# Side-chain replacements in a nanobody against YbgC

The target is the acyl-CoA thioesterase YbgC from Halomonadaceae: MTSIDLRVYIEDTDAGGIVYHANYLNYLERGRTEWLRAKGFDQNSLLARNVALVVRRLECQYRLPAQLDDLLTVETVAGIPRHCTVAFEQQVMRDGKLLFRGMVDIACIDATRYKPARWPEDLLSAMTLDSQNA

The starting binder is a nanobody, numbered sequentially along its chain: QLQLVESGGGLVQAGGSMRLSCAASRNSNIYYMGWHRQAPGKQRELVAKIVYEATEYADSVKGRFTISRDNTKNTVYLQMNSLKVEDTAVYYCAAASFDSRGFYWGQGTQVTVSS

Structure prediction before any mutation:
Amino acid sequence: MTSIDLRVYIEDTDAGGIVYHANYLNYLERGRTEWLRAKGFDQNSLLARNVALVVRRLECQYRLPAQLDDLLTVETVAGIPRHCTVAFEQQVMRDGKLLFRGMVDIACIDATRYKPARWPEDLLSAMTLDSQNA
Amino acid sequence: QLQLVESGGGLVQAGGSMRLSCAASRNSNIYYMGWHRQAPGKQRELVAKIVYEATEYADSVKGRFTISRDNTKNTVYLQMNSLKVEDTAVYYCAAASFDSRGFYWGQGTQVTVSS
């Protein structure tokens, strides 16, 4: 599991000073990006290797609203990877309270041809080791 | 294109009760419904709201007002008990939907509390 903190900025908000509902997906994406970084991978190095990670399916639940200036925590847990996909369980929290939950299926693709591709072995090994420890 | 229709306003004696209703024209994708009020010479202020699973009240009305929602009719209610002269205002219904950005406002309904 990885966790990041982020502040709600005015650009994130809409009606009544609460976070616009679609912006939670950006928060989740930041969580997954930092999960990758913690394993030694960043977008530049993956792109140089012709690897792109894309959202294939998303399910989410809106529980409580986040508001301007809130300090949020995004928690990210990866499941067991398949040949070309992995599922993430992610939560947006404020002071220990659940605001938003997302289940995110990620596909590995060939960035040049835009087609499904198998995980690079080093990334797969890193993801598999994390799943065993979770 | 969401339209909001308020009803239930009028004249009431201090200490009395009144119930406001607000019906949305259609669309079950409403995630915010609430009541605001504007007293003469004052700015519009939040009274009560329901957002996702959260309910929130202004301090001035806690314990006296109750907001509720009928999900099958896209209707929100405001039960106002122990009314005070200070509650005199135009009450506006507000809503937000996943289908569009921003707030939709009703035309307002006058509530007058006489001593």
């Amino acid at each position: 599991m990885t966790s990041i903190d982020l502040r709600v900025y005015i650009e994130d908000t809409d009606a009544g000073g609460i976070v616009y509902h679609a912006n939670y997906l950006n928060y989740l994406e930041r969580g997954r990006t930092e999960w990758l970084r913690a394993k030694g991978f960043d977008q530049n190095s993956l792109l140089a290797r012709n690897v792109a990670l894309v959202v294939r399916r998303l399910e989410c639940q809106y529980r409580l609203p986040a508001q301007l200036d809130d300090l949020l925590t995004v928690e990210t847990v990866a499941g067991i990877p398949r040949h070309c996909t992995v599922a993430f369980e992610q939560q947006v929290m404020r002071d220990g309270k659940l605001l938003f939950r997302g289940m995110v299926d990620i596909a590995c693709i060939d960035a040049t041809r835009y087609k499904p591709a198998r995980w690079p072995e080093d990334l797969l090994s890193a993801m598999t080791l994390d799943s065993q420890n979770a | 294109q969401l339209q909001l229709v308020e009803s239930g306003g009028g004249l009431v004696q201090a200490g009395g009760s009144m119930r406001l209703s607000c019906a949305a024209s259609r669309n079950s994708n409403i995630y915010y419904m609430g009541w605001h009020r504007q007293a003469p010479g004052k700015q519009r202020e939040l009274v009560a709201k329901i957002v996702y699973e959260a309910t929130e009240y202004a301090d001035s009305v806690k314990g006296r007002f109750t907001i509720s929602r009928d999900n099958t009719k896209n209707t929100v209610y405001l039960q106002m008990n122990s009314l005070k002269v200070e509650d005199t205002a135009v009450y506006y219904c507000a809503a937000a939907s996943f289908d569009s950005r921003g707030f939709y406002w009703g035309q307002g309904t006058q509530v007058t509390v006489s001593s």

All structures and binding effects here are computed predictions, not measurements.

1. Together, E53D and F98Y leave the binder's predicted hold on the target looser than that of the starting design, our first incumbent. In CDR2, E53 lies against the target's R63, making a salt bridge and a backbone-to-backbone hydrogen bond. In CDR3, F98 rests on the target's H21 and Y62. The shorter aspartate may reach the arginine less well, or the added hydroxyl may fit poorly, but the mutant cannot be placed reliably enough to tell. Neither replacement is kept.

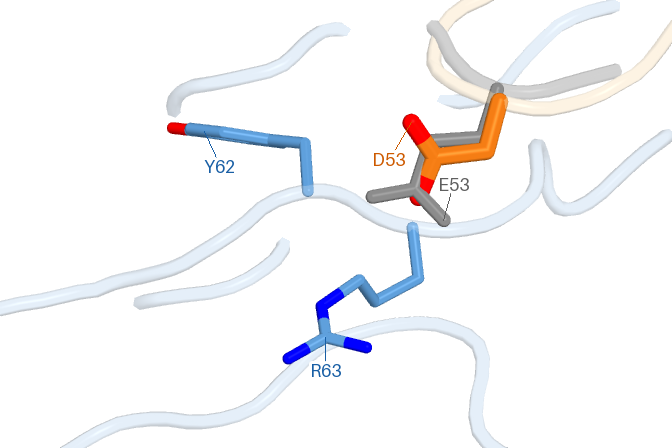
E53D beside target residues Y62 and R63, with the old side chain gray, the new one orange and the target's residues blue. Throughout, dashed lines are the polar contacts of just the one model drawn; a bond that most other predictions lack is treated as absent in the text.

2. The next mutant carries Y52W and R101Q, and its predicted affinity falls far below the incumbent's. Y52 in CDR2 normally leans on the target's Y62 and P65, while R101 in CDR3 meets the target's Y20. Tryptophan may be too bulky for the tyrosine's place, though with paired replacements and an uncertain binding geometry, that is only a guess.

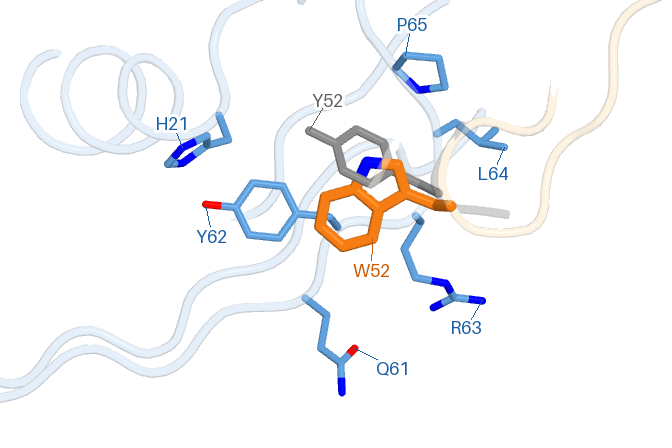
Y52W, overlaid on the earlier design's pose, with target residues H21 and Q61 through P65.

3. With F103Y, the binder is expected to bind more tightly. The phenylalanine in CDR3 contacts only A15 of the target. Tyrosine keeps that contact, extends it to D14 and G16 in the same target loop, and hydrogen-bonds to D14. The likely advantage is a ring that covers the loop while presenting a hydroxyl to a polar partner. Elsewhere, the binder's Y52 gains contact with the target's R63. This mutant becomes the incumbent.

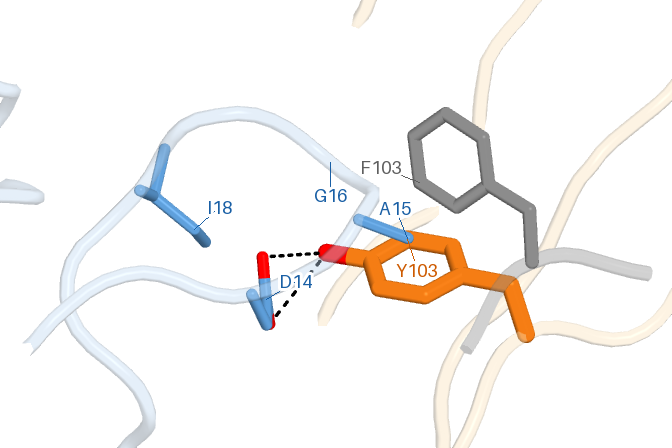
F103Y with target residues D14, A15, G16 and I18.

4. Next come V51I and Y52Q, and modelled binding worsens sharply. In the incumbent's CDR2, V51 touches the target's P65, and Y52 lies along the target's Y62, R63, L64 and P65. The mutant has no dependable pose. Trading a broad ring for a flexible amide plausibly costs packing, although isoleucine's extra bulk could also contribute.

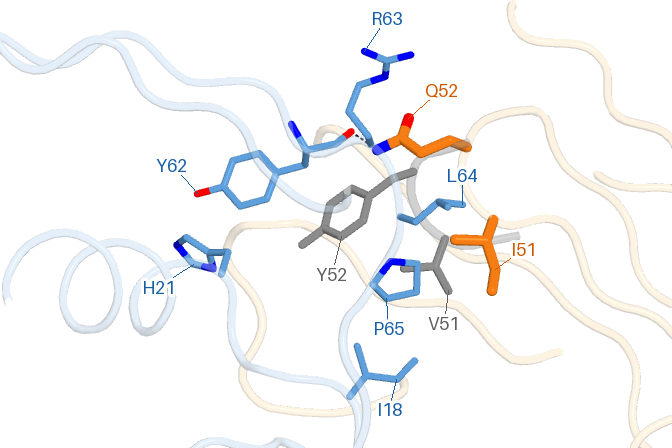
V51I and Y52Q with target residues I18, H21 and Y62 through P65.

5. For A54Y with Y103A, computed affinity is much lower than the incumbent's. A54 in CDR2 sits against the target's P65, where a tyrosine might not have room. Alanine at binder position 103 removes the ring and hydroxyl that engage the target's D14 to G16 loop. Either could be costly, and the modelled complex is too uncertain to separate them.

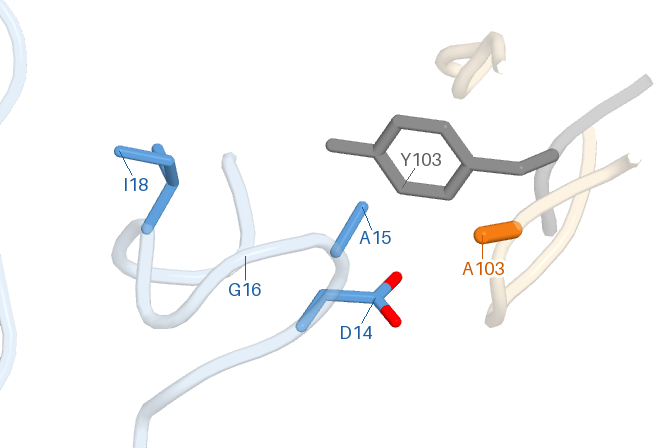
Y103A with target residues D14, A15, G16 and I18.

6. K49R and R101E leave the binder's predicted grip tighter. K49 in CDR2 only grazes the target's G16, I18 and Q67, whereas arginine, with its longer reach and broad hydrogen-donating tip, bonds to the backbone of G16. Meanwhile, the binder's R101 gives way to a glutamate that scarcely reaches the target's Y20. The new hydrogen bond is an appealing explanation, but neither replacement is tested alone. Both pass into the new incumbent, alongside F103Y.

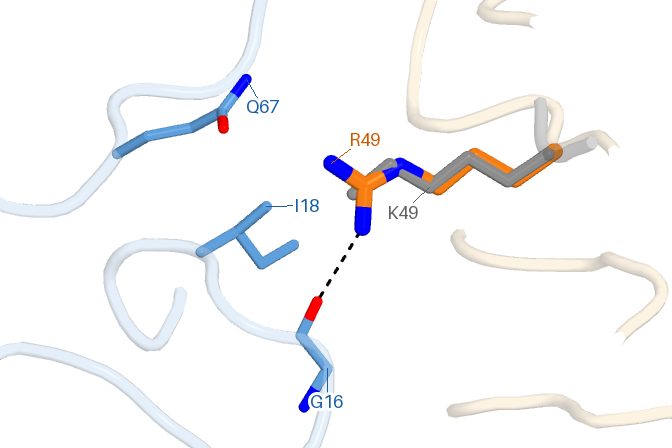
K49R with target residues G16, I18 and Q67.

7. The binder now takes Y31L and Y103E, and predicted affinity drops steeply. In the incumbent, Y31 in CDR1 rests against H21 on a target helix, and Y103 covers the target's D14 to G16 loop. The mutant gives up both rings and may put a negative charge near D14, but it yields no trustworthy pose in which to check this.

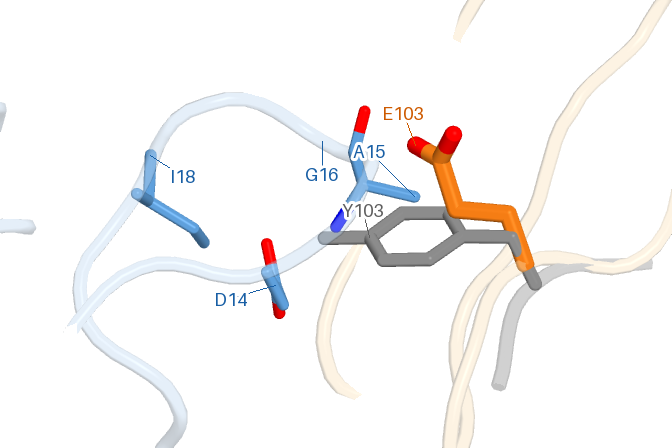
Y103E, overlaid on the earlier design's pose, with target residues D14, A15, G16 and I18.

8. With Y32V and F98Y, the binder is expected to bind far less tightly. Y32 in CDR1 brushes the target's G16 and I18, and valine brushes only I18. The binder's Y98 retains phenylalanine's contacts with the target's H21 and Y62, and its E56 even gains a hydrogen bond to the target's Q67. These contacts do not explain so large a loss.

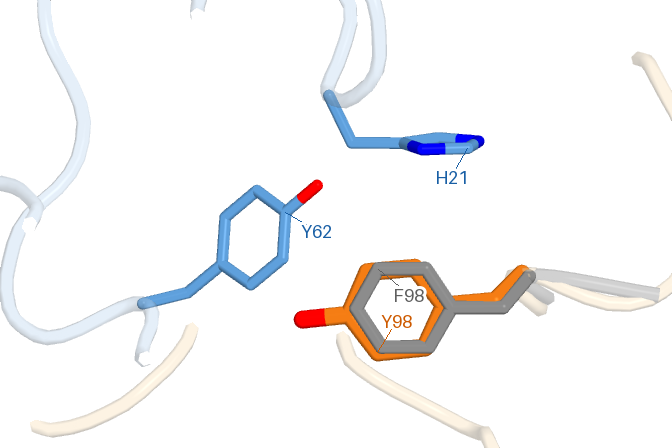
F98Y with target residues H21 and Y62.

9. Y52M is tried alone, and predicted binding worsens greatly. Methionine still meets the target's Y62, L64 and P65 but loses R63, and a hydrogen bond from the binder's E56 to the target's Q67 does not compensate. Hydrophobicity alone seems insufficient here. Tyrosine's particular size and flat shape probably suit this stretch, which would also fit the tryptophan and glutamine mutants.

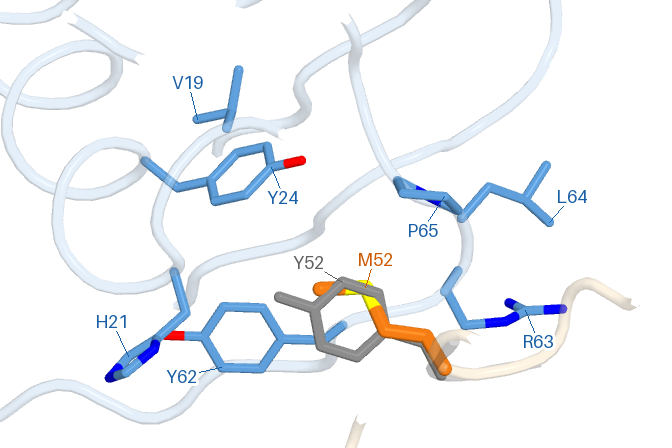
Y52M with target residues V19, H21, Y24 and Y62 through P65.

10. For Y103S, modelled affinity is far lower than the incumbent's. Serine makes only glancing contact with the target's D14 and A15, and the hydrogen bond to D14 disappears. It has a hydroxyl, as tyrosine does, but apparently that group needs the ring to carry it across the gap and supply a packing surface.

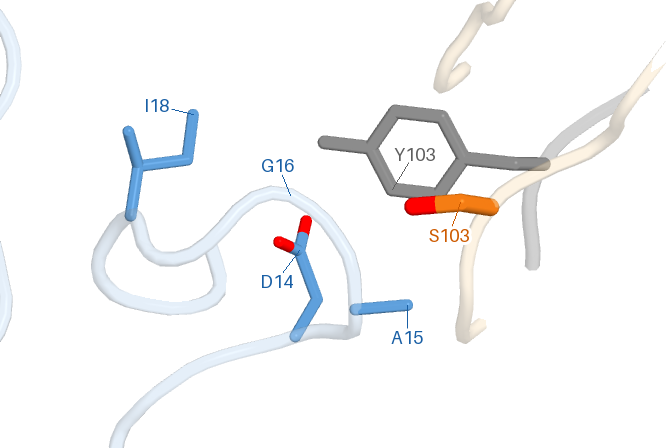
Y103S with target residues D14, A15, G16 and I18.

11. Y52E and E53Q leave the predicted hold much looser. The pair removes the ring lying along the target's Y62 to P65 and neutralizes the salt-bridge partner of the target's R63. Moving the negative charge one position along CDR2 appears to be no substitute, although the mutant's own contacts cannot be assigned with confidence.

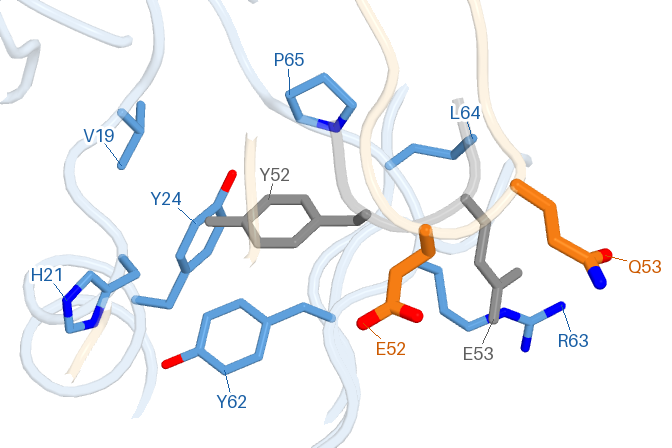
Y52E and E53Q, overlaid on the earlier design's pose, with target residues including H21 and Y62 through P65.

12. This mutant carries Y103L, and computed affinity decreases relative to the incumbent. Leucine keeps contact with the target's A15 but loses D14 and G16, much like the original phenylalanine. A sizeable nonpolar side chain seems to do part of tyrosine's job, which may be why it costs less than serine. The bond between the binder's E56 and the target's Q67 appears again.

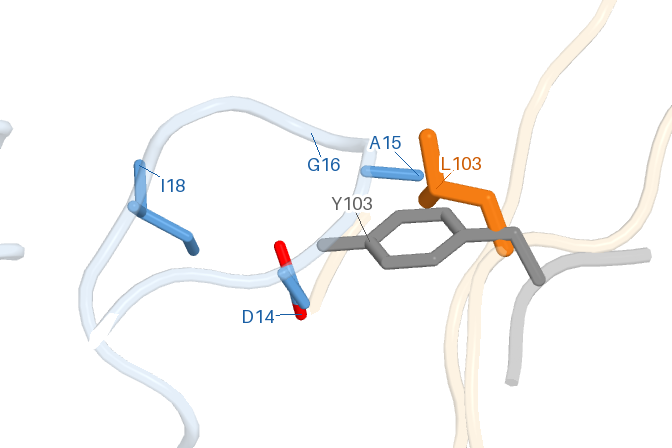
Y103L with target residues D14, A15, G16 and I18.

13. With F98T, the binder is expected to bind less tightly. Phenylalanine spans the target's H21, in a helix, and Y62, in a strand, while threonine reaches only H21. The short, branched side chain probably cannot bridge these aromatic residues as a ring does.

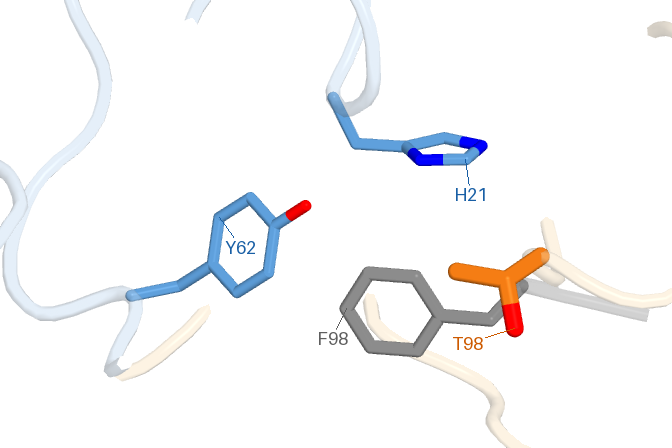
F98T with target residues H21 and Y62.

14. The replacement here is F98S, and predicted binding worsens severely. Like threonine, serine keeps the target's H21 and loses Y62, though this time the binder's E56 also bonds to the target's Q67. Lacking threonine's methyl group, serine offers even less nonpolar surface. That may account for the larger loss, which the contacts alone do not explain.

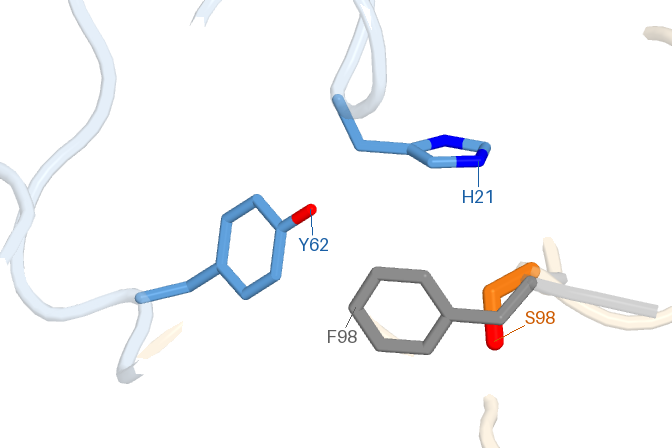
F98S with target residues H21 and Y62.

15. For Y103E alone, predicted affinity is far lower than the incumbent's. Glutamate touches the target's A15 and hydrogen-bonds to the backbone of G16, but no longer engages D14. Elsewhere, the binder's Y32 meets the target's A15, its E56 bonds to the target's Q67, and its F98 backbone bonds to the target's H21. Losing the ring and placing an acid near the target's D14 presumably outweigh these gains.

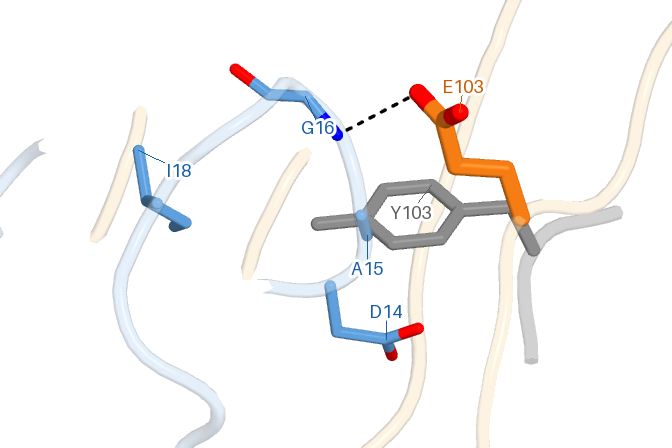
Y103E with target residues D14, A15, G16 and I18.

The best design overall is mutant 6, carrying K49R, R101E and F103Y. It is predicted to bind far better than the starting nanobody, with moderate confidence in the modelled interface.

Its sequence is: QLQLVESGGGLVQAGGSMRLSCAASRNSNIYYMGWHRQAPGKQRELVARIVYEATEYADSVKGRFTISRDNTKNTVYLQMNSLKVEDTAVYYCAAASFDSEGYYWGQGTQVTVSS

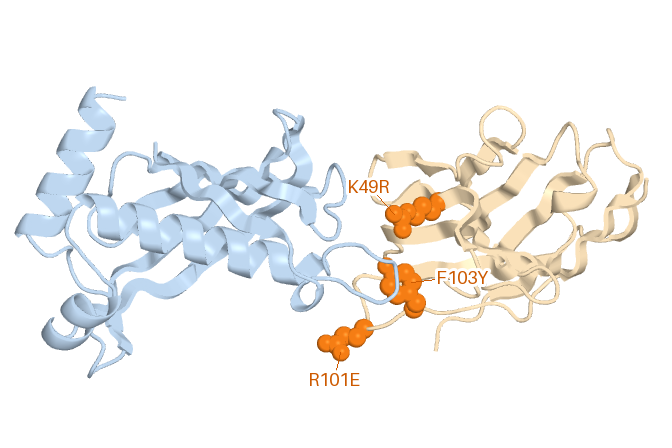
The whole final complex, with the target pale blue, the binder pale orange and the side chains from K49R, R101E and F103Y as orange spheres.

What does this target want from a binder? The predictions favor aromatic side chains at binder positions 52, 98 and 103, each supported by single replacements. Tyrosine at 52 lies along the target's Y62 to P65, phenylalanine at 98 bridges the target's H21 and Y62, and tyrosine at 103 covers the target's D14 to G16 loop while hydrogen-bonding to D14.

The supporting positions are less certain, because they change only in pairs. The favored binder keeps Y31 against the target's H21, the compact V51 and A54 against the target's P65, and E53 paired with the target's R63. It also combines R49, which reaches the backbone of the target's G16, with E101.

The predictions argue against methionine at binder position 52, small polar residues at 98 or 103, and leucine or glutamate at 103. They also caution against judging a design by new hydrogen bonds alone: every mutant that gains the bond from the binder's E56 to the target's Q67 is still expected to bind more weakly than its incumbent.